# Interface edits in a minibinder against ribosomal protein bS6

Target, small ribosomal subunit protein bS6 from Spirochaetota: MSAYVHREDLMRQYELVTVLNSEEEEFKSGKQAIVDLLSQYKAIDVKEEDMGDRPLSYPIKKKTRAHYVLYRMSFDPASIASLERAIKLNPLVLKHLVVKIEE

Starting design, a 91-residue minibinder: SLEELARQKKRLFKMMKDFKGLKLEEVPNREIDRIGRKILSLAVSLQQNPDVTISEEERKAVNEISKYLYIVLIRAIPKIEAEEAAEELNQ

Modelled complex:
């Protein structure tokens, strides 16, 4: 019975930029946490692009540099708020930005 | 239609050119955010559409501005948050 909207049929393209701690161990842990969250929320066709270590325009947690990583994926729009909340709770991720790709 | 896609591609490159011409310190942070998100969304959408022809030079230009925009938008977020907080205190 299909008396309700199927959430999988509403998958949309998103880009997620994460600003991670540059220290090697913290960076690896931060990236793994993002990958785990994307898997937990069943992101599809996840593509990762390393944008490199870059200066911050202002210090975050006394850091003046951070490592930017871009993730491109298909993702359930209904889960975006939960994803962003989980990212904000992770101290290894300094900042993030989600961009919905309009069709 | 192919005509609509061609118009959207032309629009993308116009927005990219206009954005490059901005003096960002003189542009409201909310406007930077609005324009940047529109450029990013259109850029990704058109690059993924098989009916859109994009030259290698065009693709390189789009990729370069997209990376720049992500950085610009990340930097704008706390400024927008501060502006919103200040507005809340005034009302």
């Amino acid at each position: 019975m299909s008396a309700y909207v199927h959430r999988e049929d509403l998958m949309r393209q998103y880009e997620l930029v994460t600003v991670l701690n540059s220290e090697e161990e913290e960076f690896k842990s931060g990236k793994q946490a993002i990958v785990d969250l994307l898997s937990q929320y069943k992101a599809i066709d996840v593509k990762e692009e390393d944008m490199g270590d870059r200066p911050l325009s202002y210090p975050i947690k006394k850091k003046t540099r951070a490592h930017y990583v871009l993730y491109r994926m298909s993702f359930d729009p209904a889960s975006i708020a939960s994803l962003e909340r989980a990212i904000k709770l992770n101290p290894l991720v300094l900042k993030h930005l989600v961009v919905k790709i309009e069709e | 239609s192919l005509e609509e896609l061609a118009r959207q591609k032309k629009r993308l490159f116009k927005m990219m050119k206009d954005f490059k011409g901005l003096k960002l310190e003189e542009v409201p942070n909310r406007e930077i955010d609005r324009i940047g998100r529109k450029i990013l969304s259109l850029a990704v959408s058109l690059q993924q559409n098989p009916d859109v022809t994009i030259s290698e030079e065009e693709r390189k230009a789009v990729n370069e501005i997209s990376k720049y925009l992500y950085i610009v938008l990340i930097r704008a977020i706390p400024k927008i948050e501060a502006e919103e907080a200040a507005e809340e205190l005034n009302q």

The site consists mainly of target strands and adjoining loops. Binder helix 2 lies along the target's C-terminal stretch, from Val98 to Glu102. Binder helix 3 covers a largely hydrophobic strand surface that includes target Val17, Val19, Met51, Tyr68, Leu70 and Leu97. All structures and binding effects described here are computed predictions, not measurements. Each trial is made on the baseline, the best design up to that point, and is compared with it.

## Trial 1: Ile77Lys

Upon the Ile77Lys edit, the complex is predicted to form less readily. Ile77, on binder helix 3, rests against target Leu97, and the variant cannot be placed on the target with confidence. In this background, trading a hydrophobic contact for a flexible, charged side chain apparently costs more than it returns. The starting design remains the baseline.

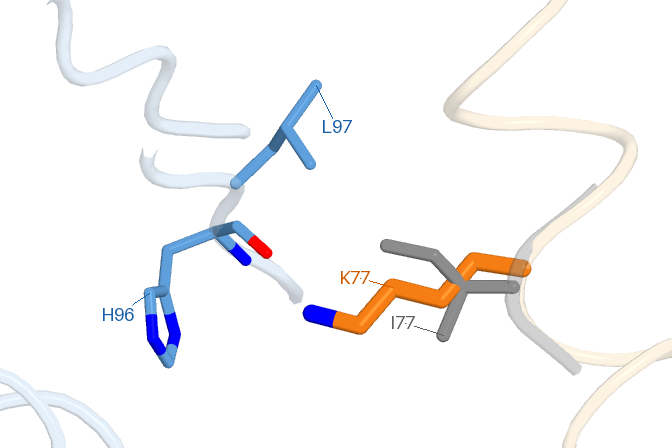
Ile77Lys is overlaid on the baseline pose, with the old side chain in gray, the new one in orange, and target His96 and Leu97 in blue. Each close-up shows one of several predicted models, with close polar atoms joined by dashes; the description keeps to bonds found in a majority of the models.

## Trial 2: Ser41Val/Val44Asp

Ser41Val/Val44Asp seems to diminish predicted affinity sharply. On binder helix 2, Ser41 hydrogen-bonds to the backbone of target Glu102, while Val44 sits against target Glu15 and Ile101. The variant has no reliable pose. Valine lacks the hydroxyl, and aspartate may be repelled by target Glu15, but the two effects cannot be separated. Neither edit is kept.

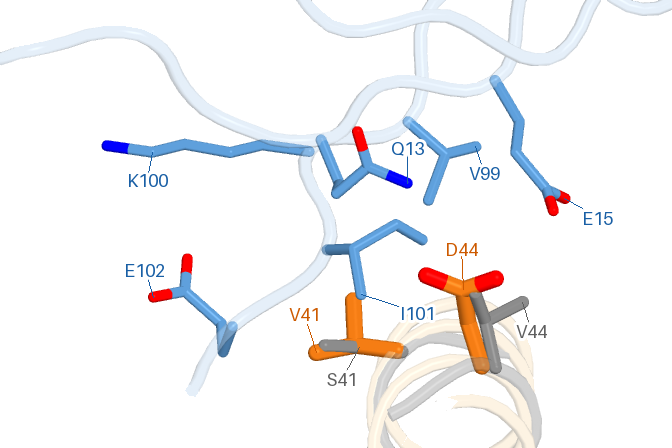
Ser41Val/Val44Asp is overlaid on the baseline pose near target Glu15, Ile101 and Glu102.

## Trial 3: Ser41Glu

With Ser41Glu installed, the design is expected to be a far inferior binder. Its position on the target is uncertain. A charged glutamate cannot donate a hydrogen bond as serine can, and it would approach target Glu102 and Glu103, so a lost bond and charge repulsion are both plausible causes. Ser41 stays.

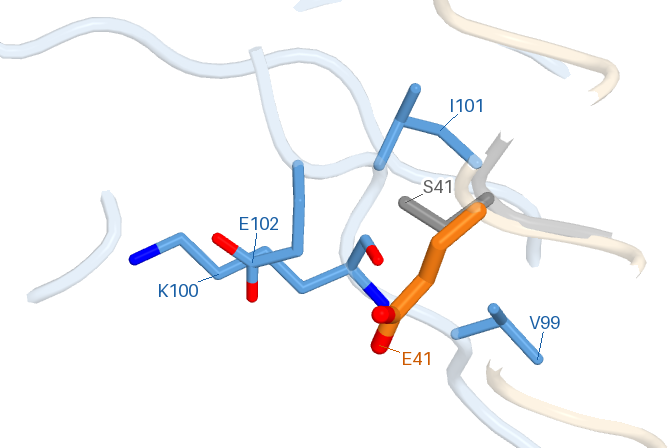
Ser41Glu is overlaid on the baseline pose beside target Val99 through Glu102.

## Trial 4: Tyr70Phe/Ile71Tyr

Tyr70Phe/Ile71Tyr is flagged for a large predicted affinity loss. Binder Tyr70 hydrogen-bonds to target Glu15 and lays its ring against target Val17, Met51 and Leu70. Its helix 3 neighbor Ile71 contacts target Met51, Arg54 and Tyr68. Removing a hydroxyl while adding bulk next door may disturb this fit, although no dependable structure is available to show it. The pair is dropped.

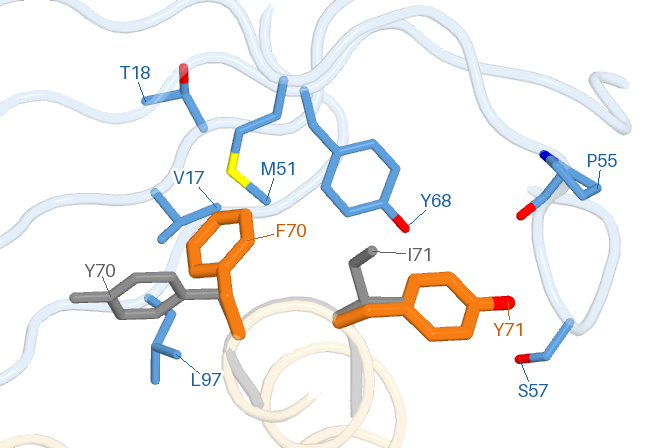
Tyr70Phe/Ile71Tyr is overlaid on the baseline pose with target Val17, Met51, Tyr68 and Leu97.

## Trial 5: Tyr70Phe

Upon Tyr70Phe alone, the modeled complex forms less readily. Phenylalanine retains the ring but cannot hydrogen-bond to target Glu15, and no clear binding mode emerges, which suggests that the hydroxyl matters. The loss is smaller than in trial 4, implying that Ile71Tyr adds a penalty in that pair. The baseline is unchanged.

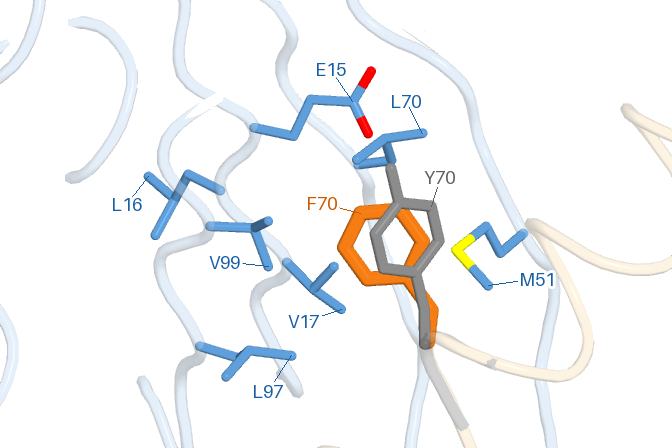
Tyr70Phe is overlaid on the baseline pose among target Glu15, Val17, Met51 and Leu70.

## Trial 6: Arg37Ile

Arg37Ile appears to reduce computed affinity greatly. Arg37 reaches from binder helix 2 to hydrogen-bond with the backbone of target Val98. Isoleucine is shorter and has no side-chain donor, so the loss of that bond is a likely cause, though the variant's pose is unresolved. Arg37 is retained.

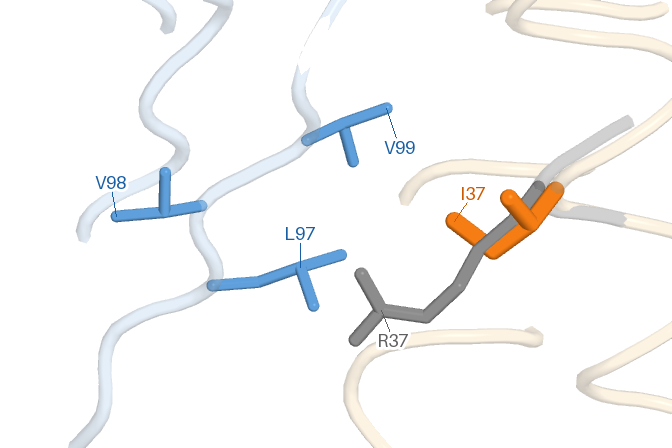
Arg37Ile is overlaid on the baseline pose next to target Leu97, Val98 and Val99.

## Trial 7: Arg75Asp

With Arg75Asp installed, the design is predicted to be a far superior binder. Arg75, on helix 3, hydrogen-bonds to the backbone of target Pro55 and leans on target Ser57. Aspartate instead hydrogen-bonds to that serine and forms a salt bridge with target Lys95. Elsewhere, binder Glu81 gains a salt bridge to target Lys88, and binder Ile74 loses contact with target Val17.

A negative charge probably suits the neighborhood of target Lys95 better than a positive one, even though arginine has a hydrogen bond of its own. Arg75Asp enters the baseline.

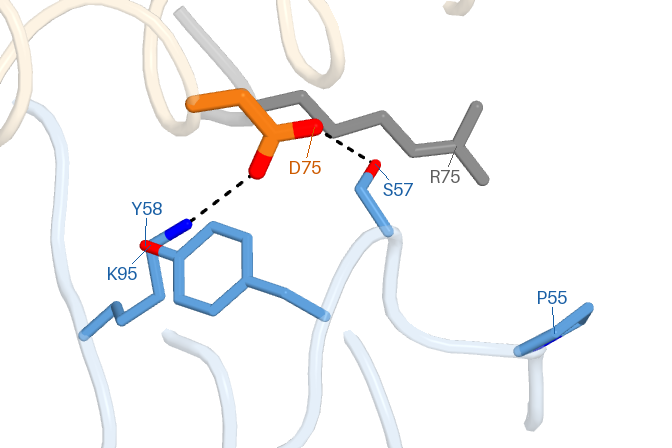
Arg75Asp is shown with target Pro55, Ser57, Tyr58 and Lys95.

## Trial 8: Ser41Ala

Ser41Ala is flagged for a steep drop in expected affinity. The hydrogen bond to the target Glu102 backbone disappears, and alanine only grazes target Ile101 and Glu102. Binder Tyr70 also loses target Met51, and binder Glu81 loses its salt bridge. Because alanine adds neither bulk nor charge, the result points to the serine hydroxyl itself. The edit is not kept.

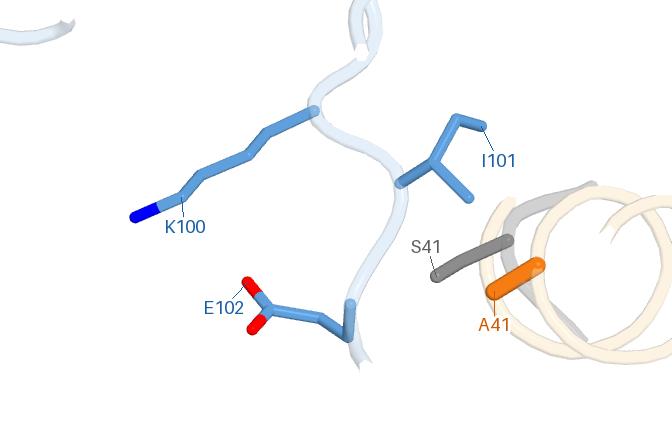
Ser41Ala is shown beside target Lys100, Ile101 and Glu102.

## Trial 9: Tyr70Ser

Upon the Tyr70Ser edit, the complex is expected to assemble less readily. Serine still hydrogen-bonds to target Glu15 but gives up the ring's contacts with target Val17, Met51 and Leu70. Binder Leu40, Val44 and Lys67 pick up contacts with target Glu15, Arg72 and Glu49, respectively, while the binder Glu81 salt bridge is lost. Read alongside Tyr70Phe, this suggests that the position needs both ring and hydroxyl. Tyr70 stays.

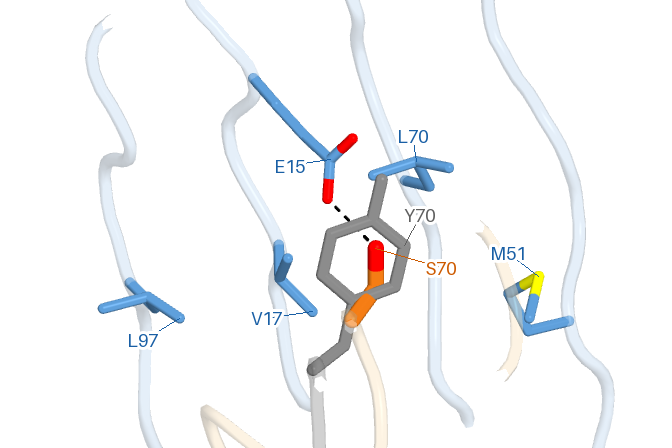
Tyr70Ser is shown with target Glu15, Val17, Met51 and Leu70.

## Trial 10: Val44Leu

Val44Leu seems to lower modeled affinity. In the baseline, Val44 contacts target Ile101, and leucine extends this to target Gln13, Tyr14 and Glu15. Binder Ser41 and Ile74 also gain contacts, but the salt bridges from binder Asp75 to target Lys95 and from binder Glu81 to target Lys88 both break. The larger side chain may shift the binder enough to trade charge pairs for less useful packing. Val44 is retained.

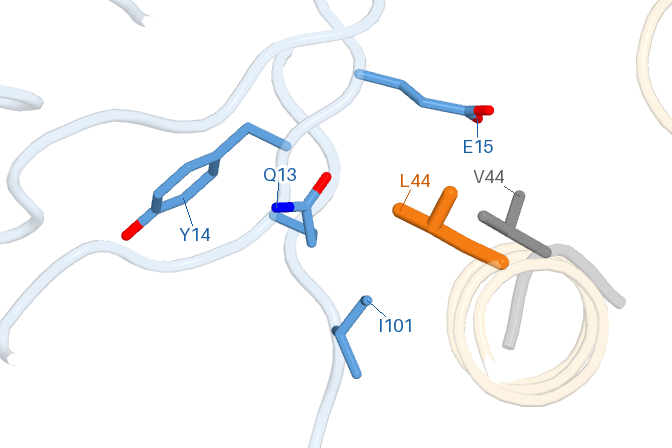
Val44Leu is shown against target Gln13, Tyr14, Glu15 and Ile101.

## Trial 11: Tyr70Trp

With Tyr70Trp in place, the design is predicted to bind much more weakly. Tryptophan contacts target Glu15, Val17, Leu70, Leu97 and Val99, but lacks tyrosine's hydrogen bond to target Glu15 and its contact with target Met51. Binder Asp75 also loses its salt bridge. A broader aromatic surface apparently does not make up for these polar interactions, and the baseline stands.

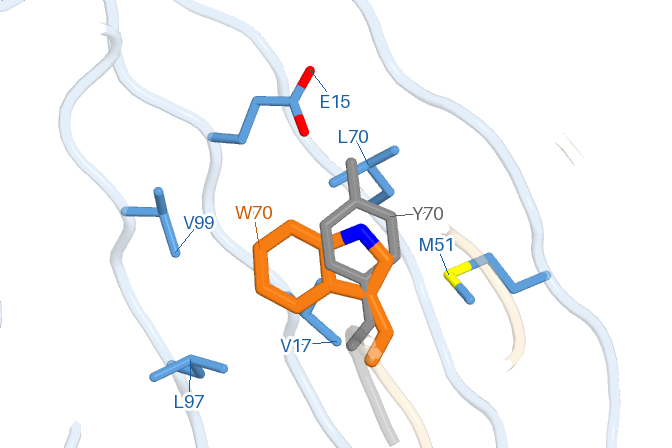
Tyr70Trp is shown among target Glu15, Val17, Met51, Leu70, Leu97 and Val99.

## Trial 12: Ser41Arg

Ser41Arg is flagged for a predicted affinity loss. Arginine hydrogen-bonds to the target backbone at Lys100 instead of Glu102 and lies against target Ile101. Binder Leu40 loses target Val99, binder Tyr70 loses target Met51, and the binder Glu81 salt bridge opens. The substitute backbone bond may explain why the penalty is milder than with alanine or glutamate. Ser41 remains in the baseline.

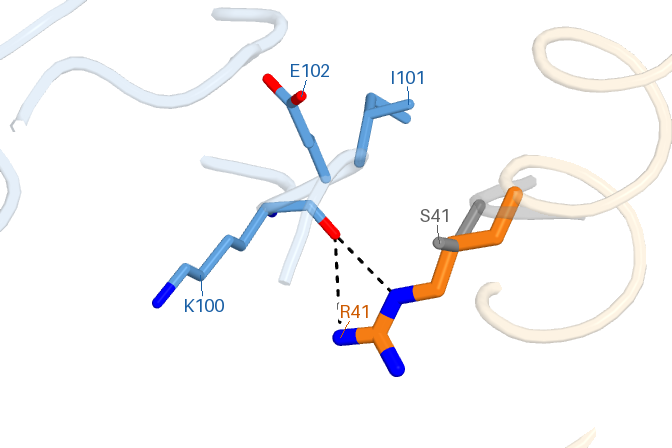
Ser41Arg is shown with target Lys100, Ile101 and Glu102.

## Trial 13: Ile74Asp

Upon the Ile74Asp edit, the computed complex forms far less readily. Ile74, on binder helix 3, nestles against target Lys95, His96 and Leu97, and its backbone hydrogen-bonds to that lysine. The variant has no trustworthy pose. Aspartate would remove nonpolar surface and probably bury a charge against the target strands, at the cost of its surrounding water. The edit is discarded.

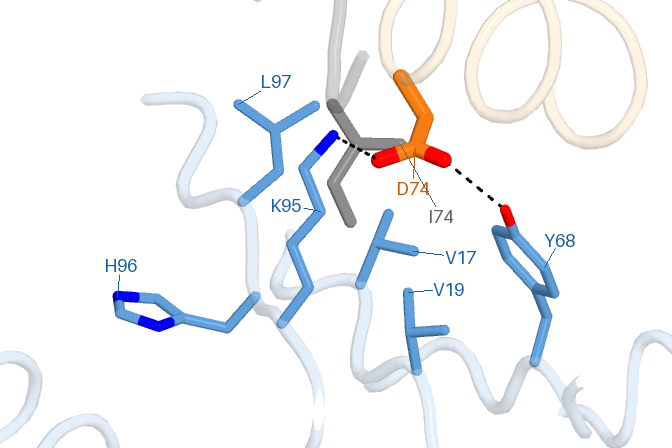
Ile74Asp is shown near target Val17, Val19, Tyr68 and Lys95 through Leu97.

## Trial 14: Ser45Arg

Ser45Arg seems to enhance predicted affinity. Ser45, on binder helix 2, scarcely reaches target Ile101 and Glu102. Arginine spans the gap, lying against target Ile101 and Glu103 and hydrogen-bonding to the target Glu102 backbone. Its length and positive charge plausibly suit this acidic tail. Ser45Arg joins Arg75Asp in the baseline.

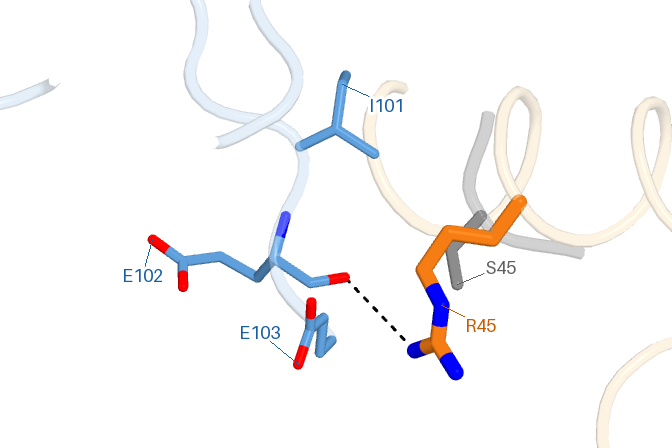
Ser45Arg is shown beside target Ile101, Glu102 and Glu103.

## Trial 15: Arg37Glu

With Arg37Glu installed, the design is expected to be a much poorer binder. The bond to the target Val98 backbone is lost, and glutamate finds no lasting partner. Binder Leu40 leaves target Val99, and binder Ser41 and Arg45 both lose their bonds to target Glu102. Helix 3 gains contacts, including a salt bridge from binder Lys67 to target Glu49, but these evidently do not compensate. As with Arg37Ile, the result is consistent with arginine anchoring helix 2, and Arg37 stays.

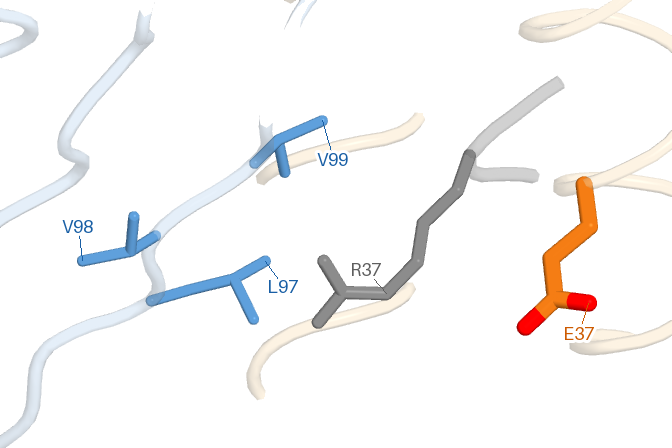
Arg37Glu is shown next to target Leu97, Val98 and Val99.

## Trial 16: Ile74Asn

Ile74Asn is flagged for a large loss of modeled affinity. A polar amide replaces the hydrocarbon that meets target Lys95, His96 and Leu97, and the variant cannot be positioned reliably. Since asparagine is neutral, charge alone is unlikely to explain the Ile74Asp result. Both point to a need for hydrophobic packing here. The baseline is unchanged.

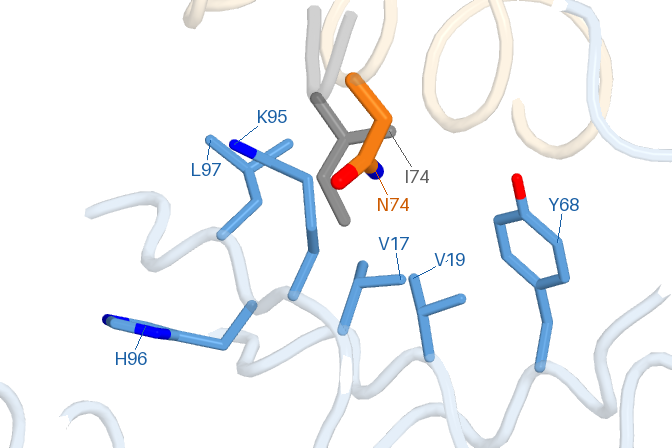
Ile74Asn is shown with target Val17, Val19, Tyr68 and Lys95 through Leu97.

## Trial 17: Leu40Asn

Upon the Leu40Asn edit, the complex is predicted to form much less readily. Leu40 presses against target Val99, whereas asparagine only brushes target Val99 and Ile101. Binder Arg37 and Arg45 lose their hydrogen bonds to the target backbone. Binder Lys67 pairs with target Glu49 and moves clear of the like-charged target Arg54, which does not rescue the design. The leucine probably helps hold helix 2 where its polar neighbors can reach their partners, and it is retained.

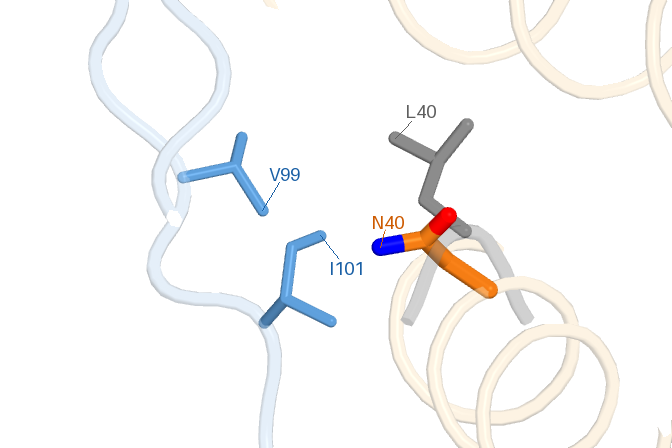
Leu40Asn is shown beside target Val99 and Ile101.

## Trial 18: Ile74Leu/Ile77Lys

Ile74Leu/Ile77Lys appears to raise computed affinity. Leu74 keeps isoleucine's contacts with target Lys95, His96 and Leu97, adds target Val17, Val19 and Tyr68, and makes a backbone hydrogen bond to target Lys95. Lys77 exchanges the contact with target Leu97 for a salt bridge to target Glu84 and hydrogen bonds to the side chain and backbone of target His96.

Ile77Lys alone is unfavorable in trial 1, so leucine may seat the helix in a way that lets lysine reach these partners. However, Ile74Leu is never tested alone, and the baseline now also carries Ser45Arg and Arg75Asp, so the gain cannot be assigned to either edit. Both are kept.

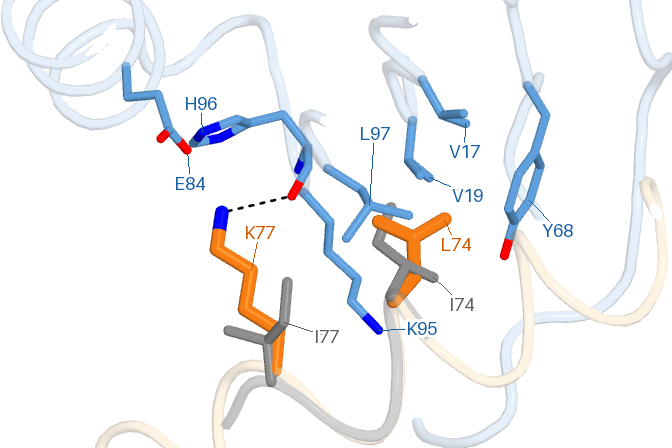
Ile74Leu/Ile77Lys is shown with target Val17, Val19, Tyr68, Glu84 and Lys95 through Leu97.

## Ser45Arg/Ile74Leu/Arg75Asp/Ile77Lys

The best design of the series carries these four edits: SLEELARQKKRLFKMMKDFKGLKLEEVPNREIDRIGRKILSLAVRLQQNPDVTISEEERKAVNEISKYLYIVLLDAKPKIEAEEAAEELNQ

It is predicted to bind far better than the starting design, and its interface is modeled with confidence.

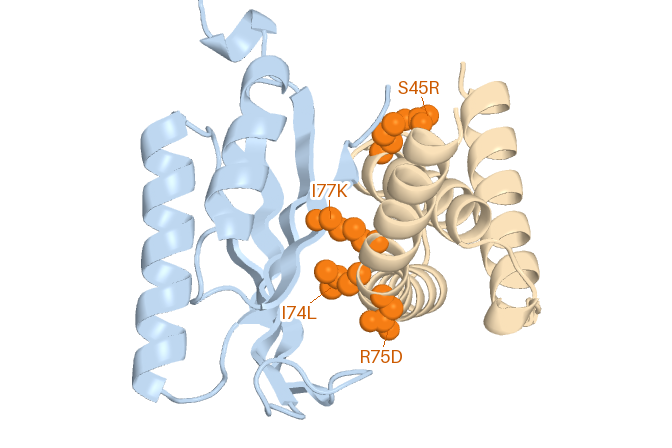
The final complex is shown with the target in pale blue, the binder in pale orange and the side chains that differ from the start as orange spheres.

## What the target wants from a binder

Along helix 2, the predictions favor side chains that hydrogen-bond to the target's C-terminal backbone: binder Arg37 to target Val98, and binder Ser41 and Arg45 to target Glu102. Between them, binder Leu40 and Val44 supply hydrophobic contact with target Val99 and Ile101, with the smaller valine preferred over leucine at position 44.

Along helix 3, they favor tyrosine at binder position 70, where the ring covers the strand surface and the hydroxyl meets target Glu15, and an aliphatic side chain at position 74. Binder Leu73 also contacts target Leu97 but is untested. Around this core, complementary charges do well: binder Asp75 near target Ser57 and Lys95, and binder Lys77 near target Glu84 and His96. The lysine is supported only in the final combination, which includes Leu74.

The predictions disfavor polar replacements at binder positions 40 and 74, acidic side chains at 37 and 41, and edits that remove the hydrogen bonds of binder Arg37, Ser41 or Tyr70. They also argue against extra bulk at binder positions 44 and 70, where added contacts come with the loss of salt bridges elsewhere.